# Replacements in a minibinder against an alphaproteobacterial transcriptional repressor

Target, a transcriptional repressor from Alphaproteobacteria: MTRMHKENNLSKNQQIIFDLIDKSPEPLKGYTILYNVQKKGINAPPQVYRALDKLVEIGKIHKIESKNAFVACKNSDCEISKATAFSICESCEVVDEISDVKLSKYLSSFNHKKGMKFKRFNLEFFGLCKKCK

Starting binder: GEDEQLRAAAAWWLQAFQAVVNDPSADEADFQELVDHLRRFGGLYDRMEPEVRELLREFRRRRR

In silico complex, binder last:
Amino acid sequence: MTRMHKENNLSKNQQIIFDLIDKSPEPLKGYTILYNVQKKGINAPPQVYRALDKLVEIGKIHKIESKNAFVACKNSDCEISKATAFSICESCEVVDEISDVKLSKYLSSFNHKKGMKFKRFNLEFFGLCKKCK
Amino acid sequence: GEDEQLRAAAAWWLQAFQAVVNDPSADEADFQELVDHLRRFGGLYDRMEPEVRELLREFRRRRR
Repeated sequence: MTRMHKENNLSKNQQIIFDLIDKSPEPLKGYTILYNVQKKGINAPPQVYRALDKLVEIGKIHKIESKNAFVACKNSDCEISKATAFSICESCEVVDEISDVKLSKYLSSFNHKKGMKFKRFNLEFFGLCKKCK
Repeated sequence: GEDEQLRAAAAWWLQAFQAVVNDPSADEADFQELVDHLRRFGGLYDRMEPEVRELLREFRRRRR
């Protein structure tokens, strides 16, 4: 069995970065992550970015492409590269992960250009949350 | 606040680039890897582009 099948085997750098993102109530930009971990034994910015890449790959965090920021996965089904969807409030900027089985199945069944099998996708919805409408 | 975080992150990135420039065993692929990672956070790359460009010139000059 490879290490990729053991989700609890994070490296020291991965664990530091995951914990920071997981504790945050808001998505964290890369430069905020760099700022907060600079003194925590991570030697250089590329180590932070390599850890972020790995955390995304294994499903522990998601990148919110429109905000260029990262959130911890709150869904128990994040262990594989699956459909990830988010709602983003255009007023207060709150981000929520959309956990909808029908949506996930529909997106996973998409064919594109001669039957390409999608491994991963990112879907972002924009609007106003309950507080802002 | 946000400006402080951006400046600190940029300073740390400049140190990483300077380390590659100063390492005689580093090649252009090593430099490009740093650029590729930095570009993932577009706002920071735009802020740093003049300095990265000058560091690239110095990197190449030392390897001629």

All structures and binding changes described here were predicted computationally, and none was measured experimentally.

## Gln5 to Glu

Binder Gln5, in the first helix, lay against target Tyr31, Thr32 and Tyr35 and hydrogen-bonded to Thr32. With Glu in its place, predicted binding was essentially unchanged. Glu, similar in shape and also a hydrogen-bond acceptor, kept all these contacts. The starting sequence remained the working design.

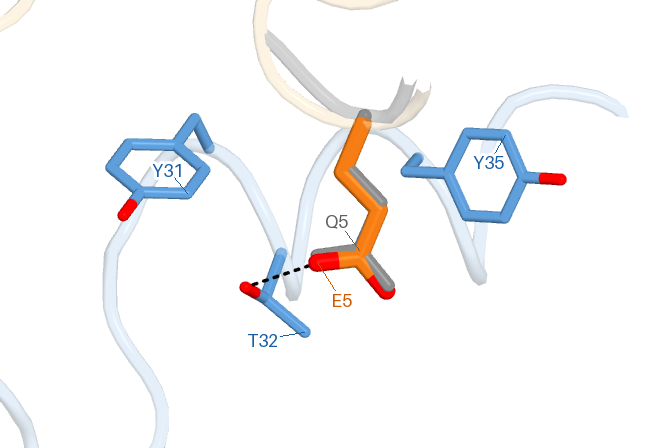
Gln5 to Glu beside target Tyr31, Thr32 and Tyr35, with the old side chain in gray, the new in orange and target residues in blue. Only one of the repeated predictions is pictured each time, with dashes for its possible hydrogen bonds; the discussion ignores those that don't recur across predictions.

## Gln5 to Asn and Arg40 to Gly

Gln5 was shortened, and Arg40, a second-helix residue that formed a salt bridge with target Asp53 near the like-charged Lys63, lost its side chain. The variant was predicted to bind worse and was dropped. The model could not place it reliably. Asn may have fallen short of Thr32, or Gly may have cost the salt bridge and loosened the helix.

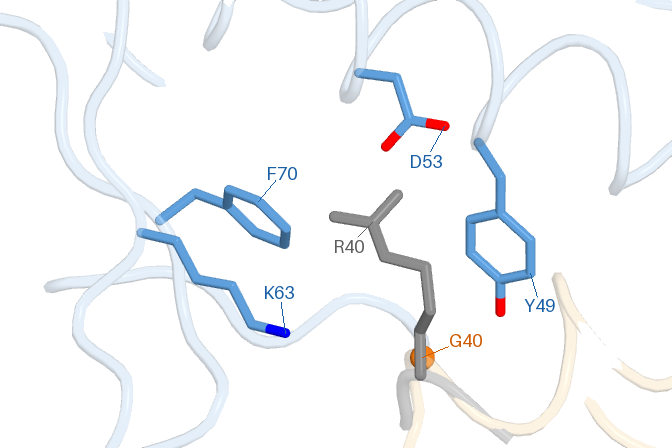
Arg40 to Gly, laid onto the earlier design's pose, with target Tyr49, Asp53, Lys63 and Phe70.

## Ala9 to Met and Trp12 to Thr

In the first helix, Ala9 touched target Tyr31 and Leu34, while Trp12 covered target Leu34, Gln38, Ile42 through Pro45, and Val48. Replacing both reduced predicted binding, and the variant was discarded. Its binding mode was uncertain. Met may have crowded a tight site, and Thr offered little nonpolar surface in place of the indole ring.

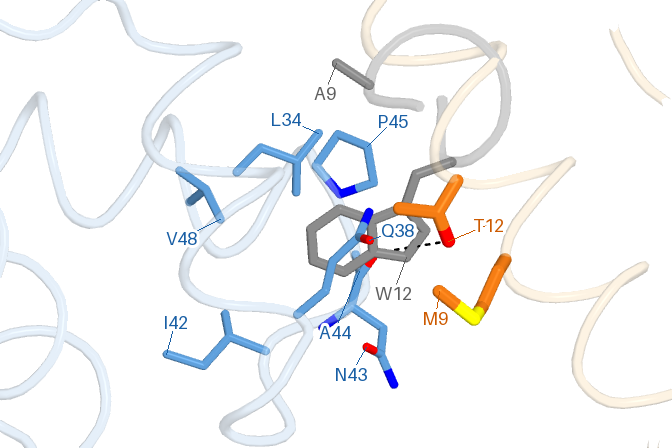
Trp12 to Thr and Ala9 to Met, with target Leu34, Gln38, Ile42, Asn43, Ala44, Pro45 and Val48.

## Gln5 to Leu and Trp13 to Ile

This variant replaced Gln5, the partner of target Thr32, and Trp13, which rested on target Pro45, Pro46 and Tyr49. By the model, it was less likely to bind, and it was set aside. No dependable arrangement emerged. Leu cannot hydrogen-bond through its side chain, and Ile lacks a flat face for proline rings, so either could have contributed.

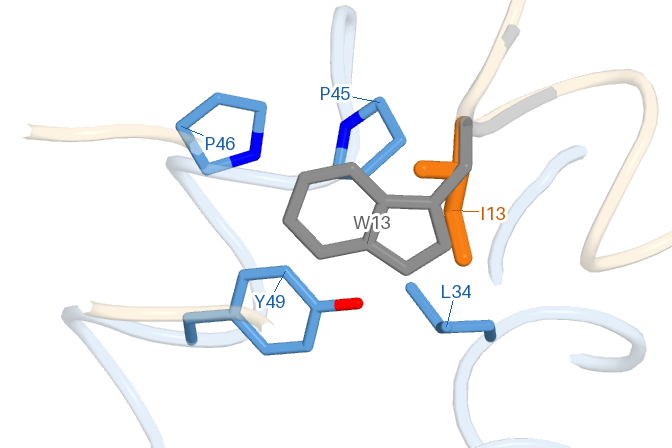
Trp13 to Ile, with target Leu34, Pro45, Pro46 and Tyr49.

## Trp12 to Leu

Trp12, spread over the target patch around Leu34 and Pro45, was replaced alone. Predicted affinity was much higher, and this variant became the working design.

Leu12 retained target Leu34, Gln38, Asn43 and Pro45 but no longer reached Ile42, Ala44 or Val48. Elsewhere, binder Trp13 and Leu34 left target Pro46, binder Leu34 met Tyr49, and binder His37 gained a hydrogen bond to Asp53. A smaller hydrophobic side chain probably let both helices settle more favorably, despite touching less of the target itself.

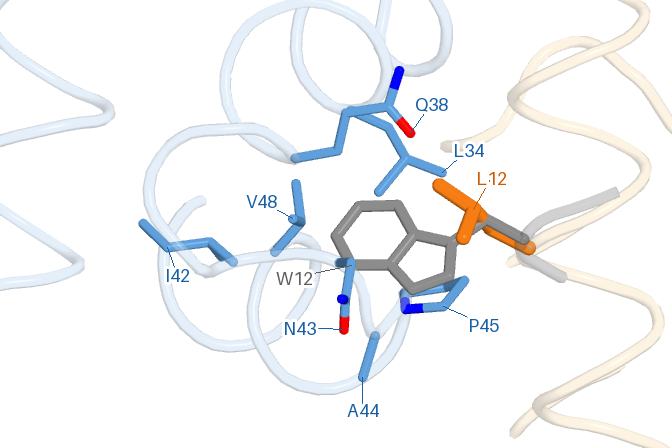
Trp12 to Leu, with target Leu34, Gln38, Ile42, Asn43, Ala44, Pro45 and Val48.

## Ala9 to Leu and Leu12 to Thr

Ala9 now touched only target Tyr31, and Leu12 occupied the patch around Pro45. Their joint replacement was expected to reduce affinity sharply and was not kept. The model found no convincing placement. As in the earlier pairing at these positions, extra bulk at 9 could not be separated from a small, polar, β-branched residue at 12.

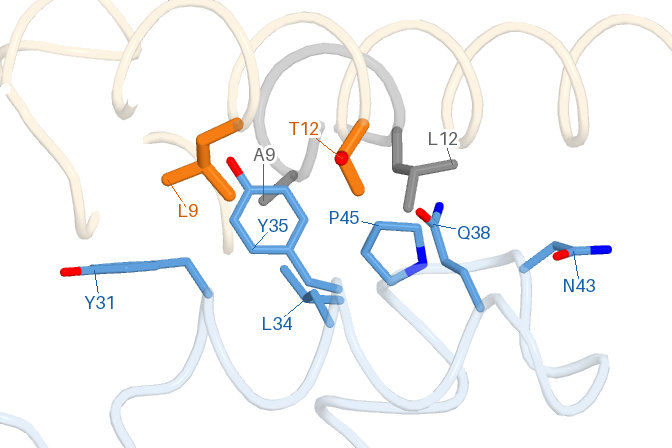
Leu12 to Thr and Ala9 to Leu, with target Tyr31, Leu34, Tyr35, Gln38, Asn43 and Pro45.

## Trp13 to Phe and Glu54 to Ala

Trp13 lay against target Pro45 and Tyr49, whereas Glu54, in the third helix, had no lasting target contact. The variant was predicted to bind far worse and was rejected.

Phe13 touched target Leu34 and Pro45 but not Tyr49, and Ala54 stayed clear of the target. Binder Leu34 slid from Tyr49 to Pro46, the bond between binder His37 and Asp53 disappeared, and binder Phe41 replaced Leu44 against Tyr31. The smaller ring plausibly let the interface shift, although an indirect effect of Ala54 was not excluded.

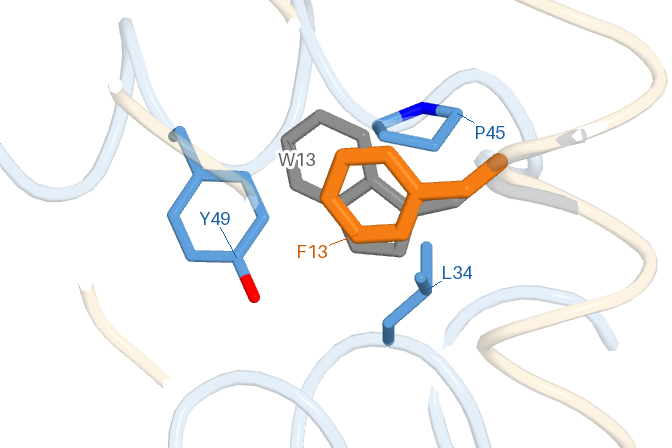
Trp13 to Phe, with target Leu34, Pro45 and Tyr49.

## Leu12 to Arg and Glu33 to Lys

Positive charges replaced Leu12, on the patch around target Pro45, and second-helix Glu33, which formed a salt bridge with target Arg50. Predicted affinity was lower, so the working design stood.

Arg12 kept target Leu34 and Pro45 and hydrogen-bonded to Gln38, but lost Asn43. Lys33 found no stable partner. Charge on a largely nonpolar patch, loss of the salt bridge, or both could account for the decline.

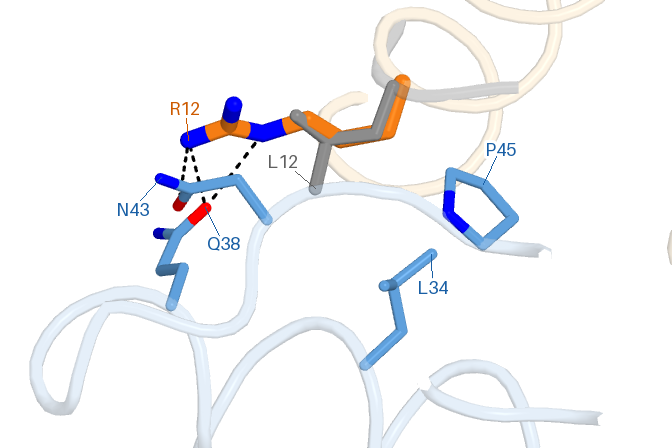
Leu12 to Arg, with target Leu34, Gln38, Asn43 and Pro45.

## Leu34 to Ile and Phe41 to Ile

In the second helix, binder Leu34 touched target Tyr49, and Phe41 touched Tyr49, Asp53 and Phe70. With Ile at both sites, the model rated binding far less likely, and neither replacement was retained.

Ile34 moved to target Pro46, while Ile41 met Tyr31 and Tyr49 but missed Asp53 and Phe70. Binder His37 again lost its hydrogen bond. Two β-branched residues may have fitted this helix poorly, and Ile41 lacked the reach of the aromatic ring.

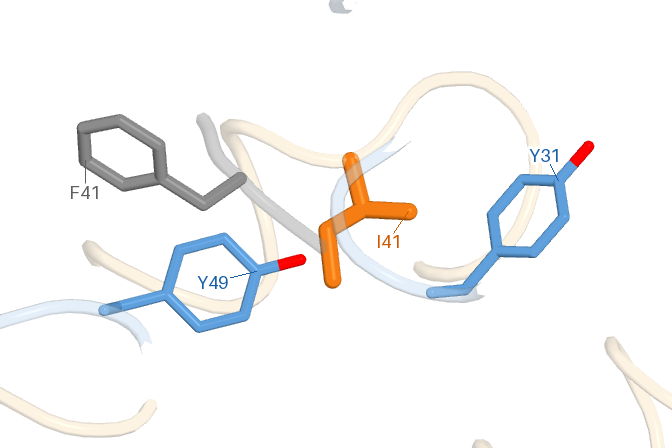
Phe41 to Ile, with the old binder laid onto the new pose, beside target Tyr31 and Tyr49.

## Ala26 to Ser

Ala26 sat in a binder loop without persistent target contacts. Ser there was predicted to weaken binding and was not adopted. It also stayed off the target, although binder Leu34 shifted from Tyr49 to Pro46. The contacts did not explain how the loop replacement produced this effect.

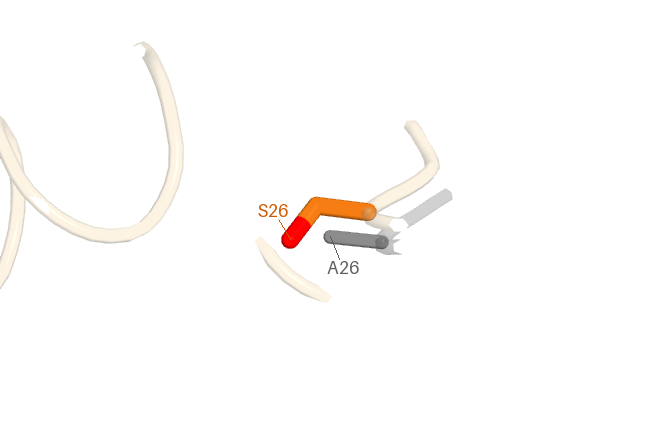
Ala26 to Ser, with no target residue near enough to be drawn.

## Gln5 to Glu and His37 to Lys

Gln5, hydrogen-bonded to target Thr32, was replaced along with second-helix His37, which lay on target Tyr49 and hydrogen-bonded to Asp53. Predicted binding improved, and both replacements entered the working design.

Glu5 kept target Thr32 and Tyr35, though not Tyr31. Lys37 still lay on Tyr49 and now formed a salt bridge with Asp53, a good match for its long nonpolar stem and charged tip. Glu5 alone had been neutral, which suggested Lys37 as the source, but that comparison was made with Trp12 present and Lys37 was never tested alone.

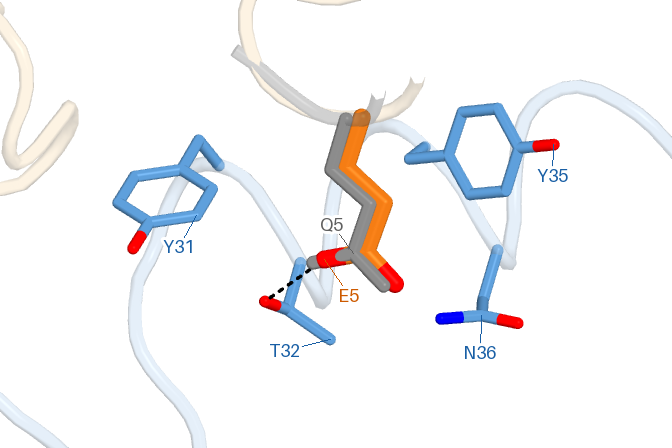
Gln5 to Glu, with target Tyr31, Thr32, Tyr35 and Asn36.

## Lys37 to Asn and Arg40 to Phe

Lys37 paired with target Asp53. Arg40 now paired with target Glu65 and made a backbone hydrogen bond with Lys63, close to the positive charges of Lys63 and Arg120. Replacing both was expected to reduce affinity, and the variant was abandoned.

Asn37 retained only Tyr49. Phe40 kept the backbone bond and lay against target Tyr49, Leu52, Lys63 and Phe70, while binder Trp13 and Leu34 lost Tyr49. The added nonpolar contact apparently did not offset these losses and the removal of both salt bridges.

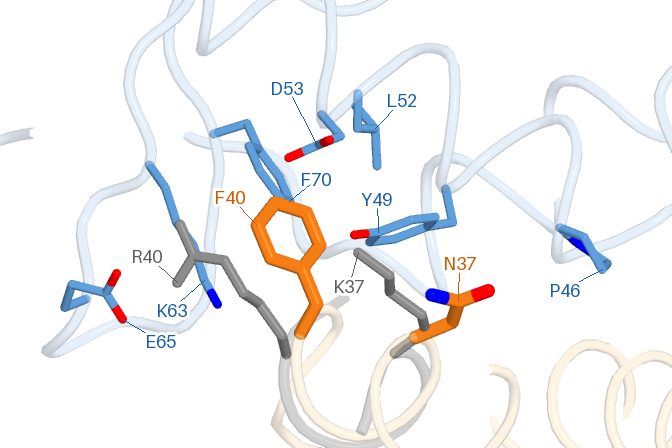
Arg40 to Phe and Lys37 to Asn, with target Pro46, Tyr49, Leu52, Asp53, Lys63, Glu65 and Phe70.

## Leu12 to Asn

Leu12, against target Leu34, Gln38, Asn43 and Pro45, was exchanged for a polar residue of similar size. Predicted binding fell steeply, so Leu was kept. The complex could not be modelled with confidence. This single replacement suggested that position 12 needed hydrophobic character, consistent with the Thr and Arg variants.

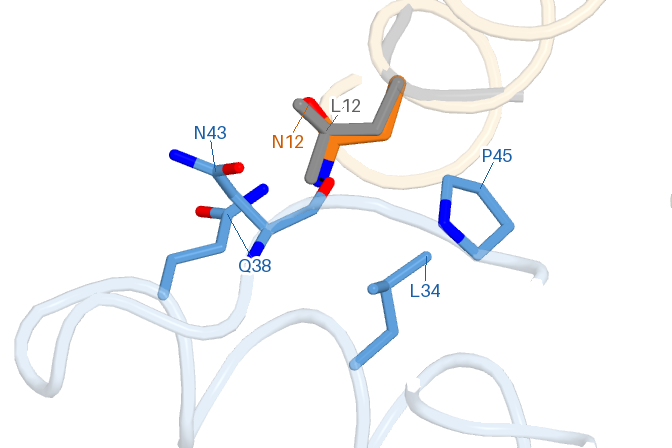
Leu12 to Asn, with target Leu34, Gln38, Asn43 and Pro45.

## Trp13 to Phe and Phe41 to Tyr

Trp13 touched target Pro45 and Tyr49, and Phe41 touched target Tyr49, Leu52, Asp53 and Phe70. The variant was much less likely to bind, by the model, and went no further. Its placement was unresolved. Phe13 may again have been too small, or the Tyr41 hydroxyl may have been unwelcome in a largely nonpolar site.

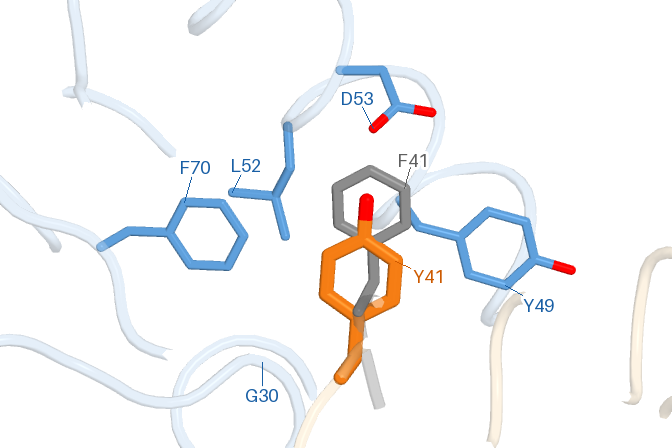
Phe41 to Tyr, with target Gly30, Tyr49, Leu52, Asp53 and Phe70.

## Glu2 to Asp and Leu44 to Phe

Glu2, at the start of the first helix, lay against target Tyr31 and hydrogen-bonded to it, and loop residue Leu44 touched the same tyrosine. Predicted affinity was far lower after their replacement, and the working design was retained. Asp2 only grazed Tyr31, and Phe44 made no consistent contact. Losing the hold on this ring from both sides was the likely cause.

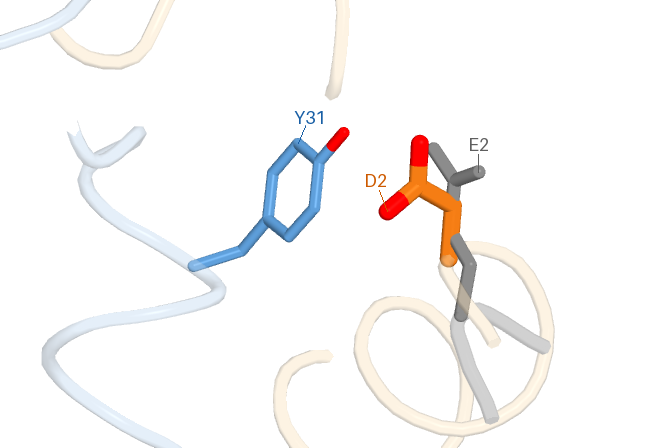
Glu2 to Asp, with target Tyr31.

## Asn22 to Asp and Glu33 to His

Neither first-helix Asn22 nor Glu33, which no longer paired with target Arg50, contacted the target consistently. The variant was predicted to bind better and became the working design. Asp22 stayed off the target, and His33 merely brushed Tyr49. These contacts did not explain the gain, and neither replacement could be credited individually.

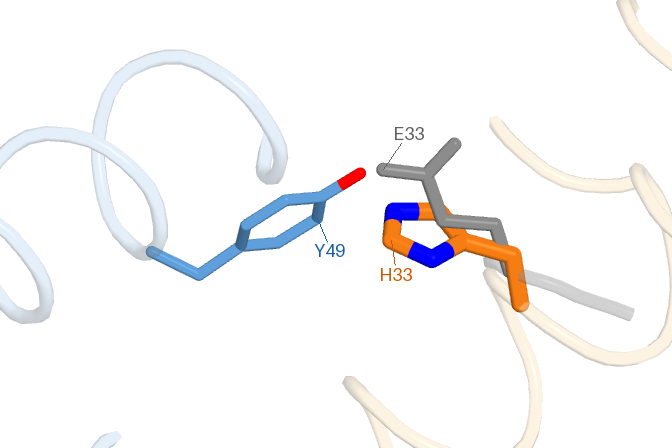
Glu33 to His, with target Tyr49.

## Final design and target preferences

The best design carried Glu5, Leu12, Asp22, His33 and Lys37. It had a confidently modelled interface and was predicted to bind far better than the starting binder.

Final sequence: GEDEELRAAAALWLQAFQAVVDDPSADEADFQHLVDKLRRFGGLYDRMEPEVRELLREFRRRRR

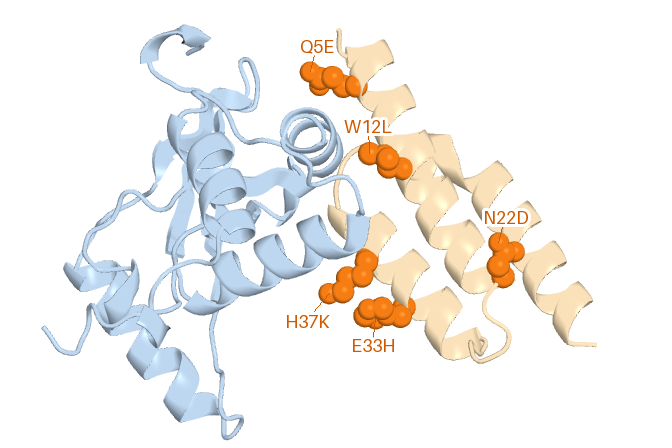
The final complex, with the target in pale blue, the binder in pale orange and side chains that differ from the start as orange spheres.

The predictions favored a hydrophobic core on the binder. The clearest preference was for Leu at position 12, against target Leu34 and Pro45, over bulky Trp or polar Asn. Trp13, binder Leu34 and Phe41 converged on target Tyr49. Phe41 also reached target Gly30, Tyr31, Leu34, Val48 and Leu52, and the backbones of Phe41 and Gly42 hydrogen-bonded to those of Gly30 and Tyr31.

Around this core, the model favored long polar side chains: Glu2 for target Tyr31, Gln or Glu at 5 for Thr32, Lys37 for Asp53 and Arg40 for Glu65. Small Ala9 and nonpolar Leu44 completed the packing around Tyr31.

The predictions argued against polar or charged residues at 12, enlarging Ala9, shrinking Trp13, replacing Phe41 with Ile or Tyr, and removing the salt bridges at 37 and 40. Apart from Asn12, these replacements were tested only in pairs, so their individual costs remained uncertain.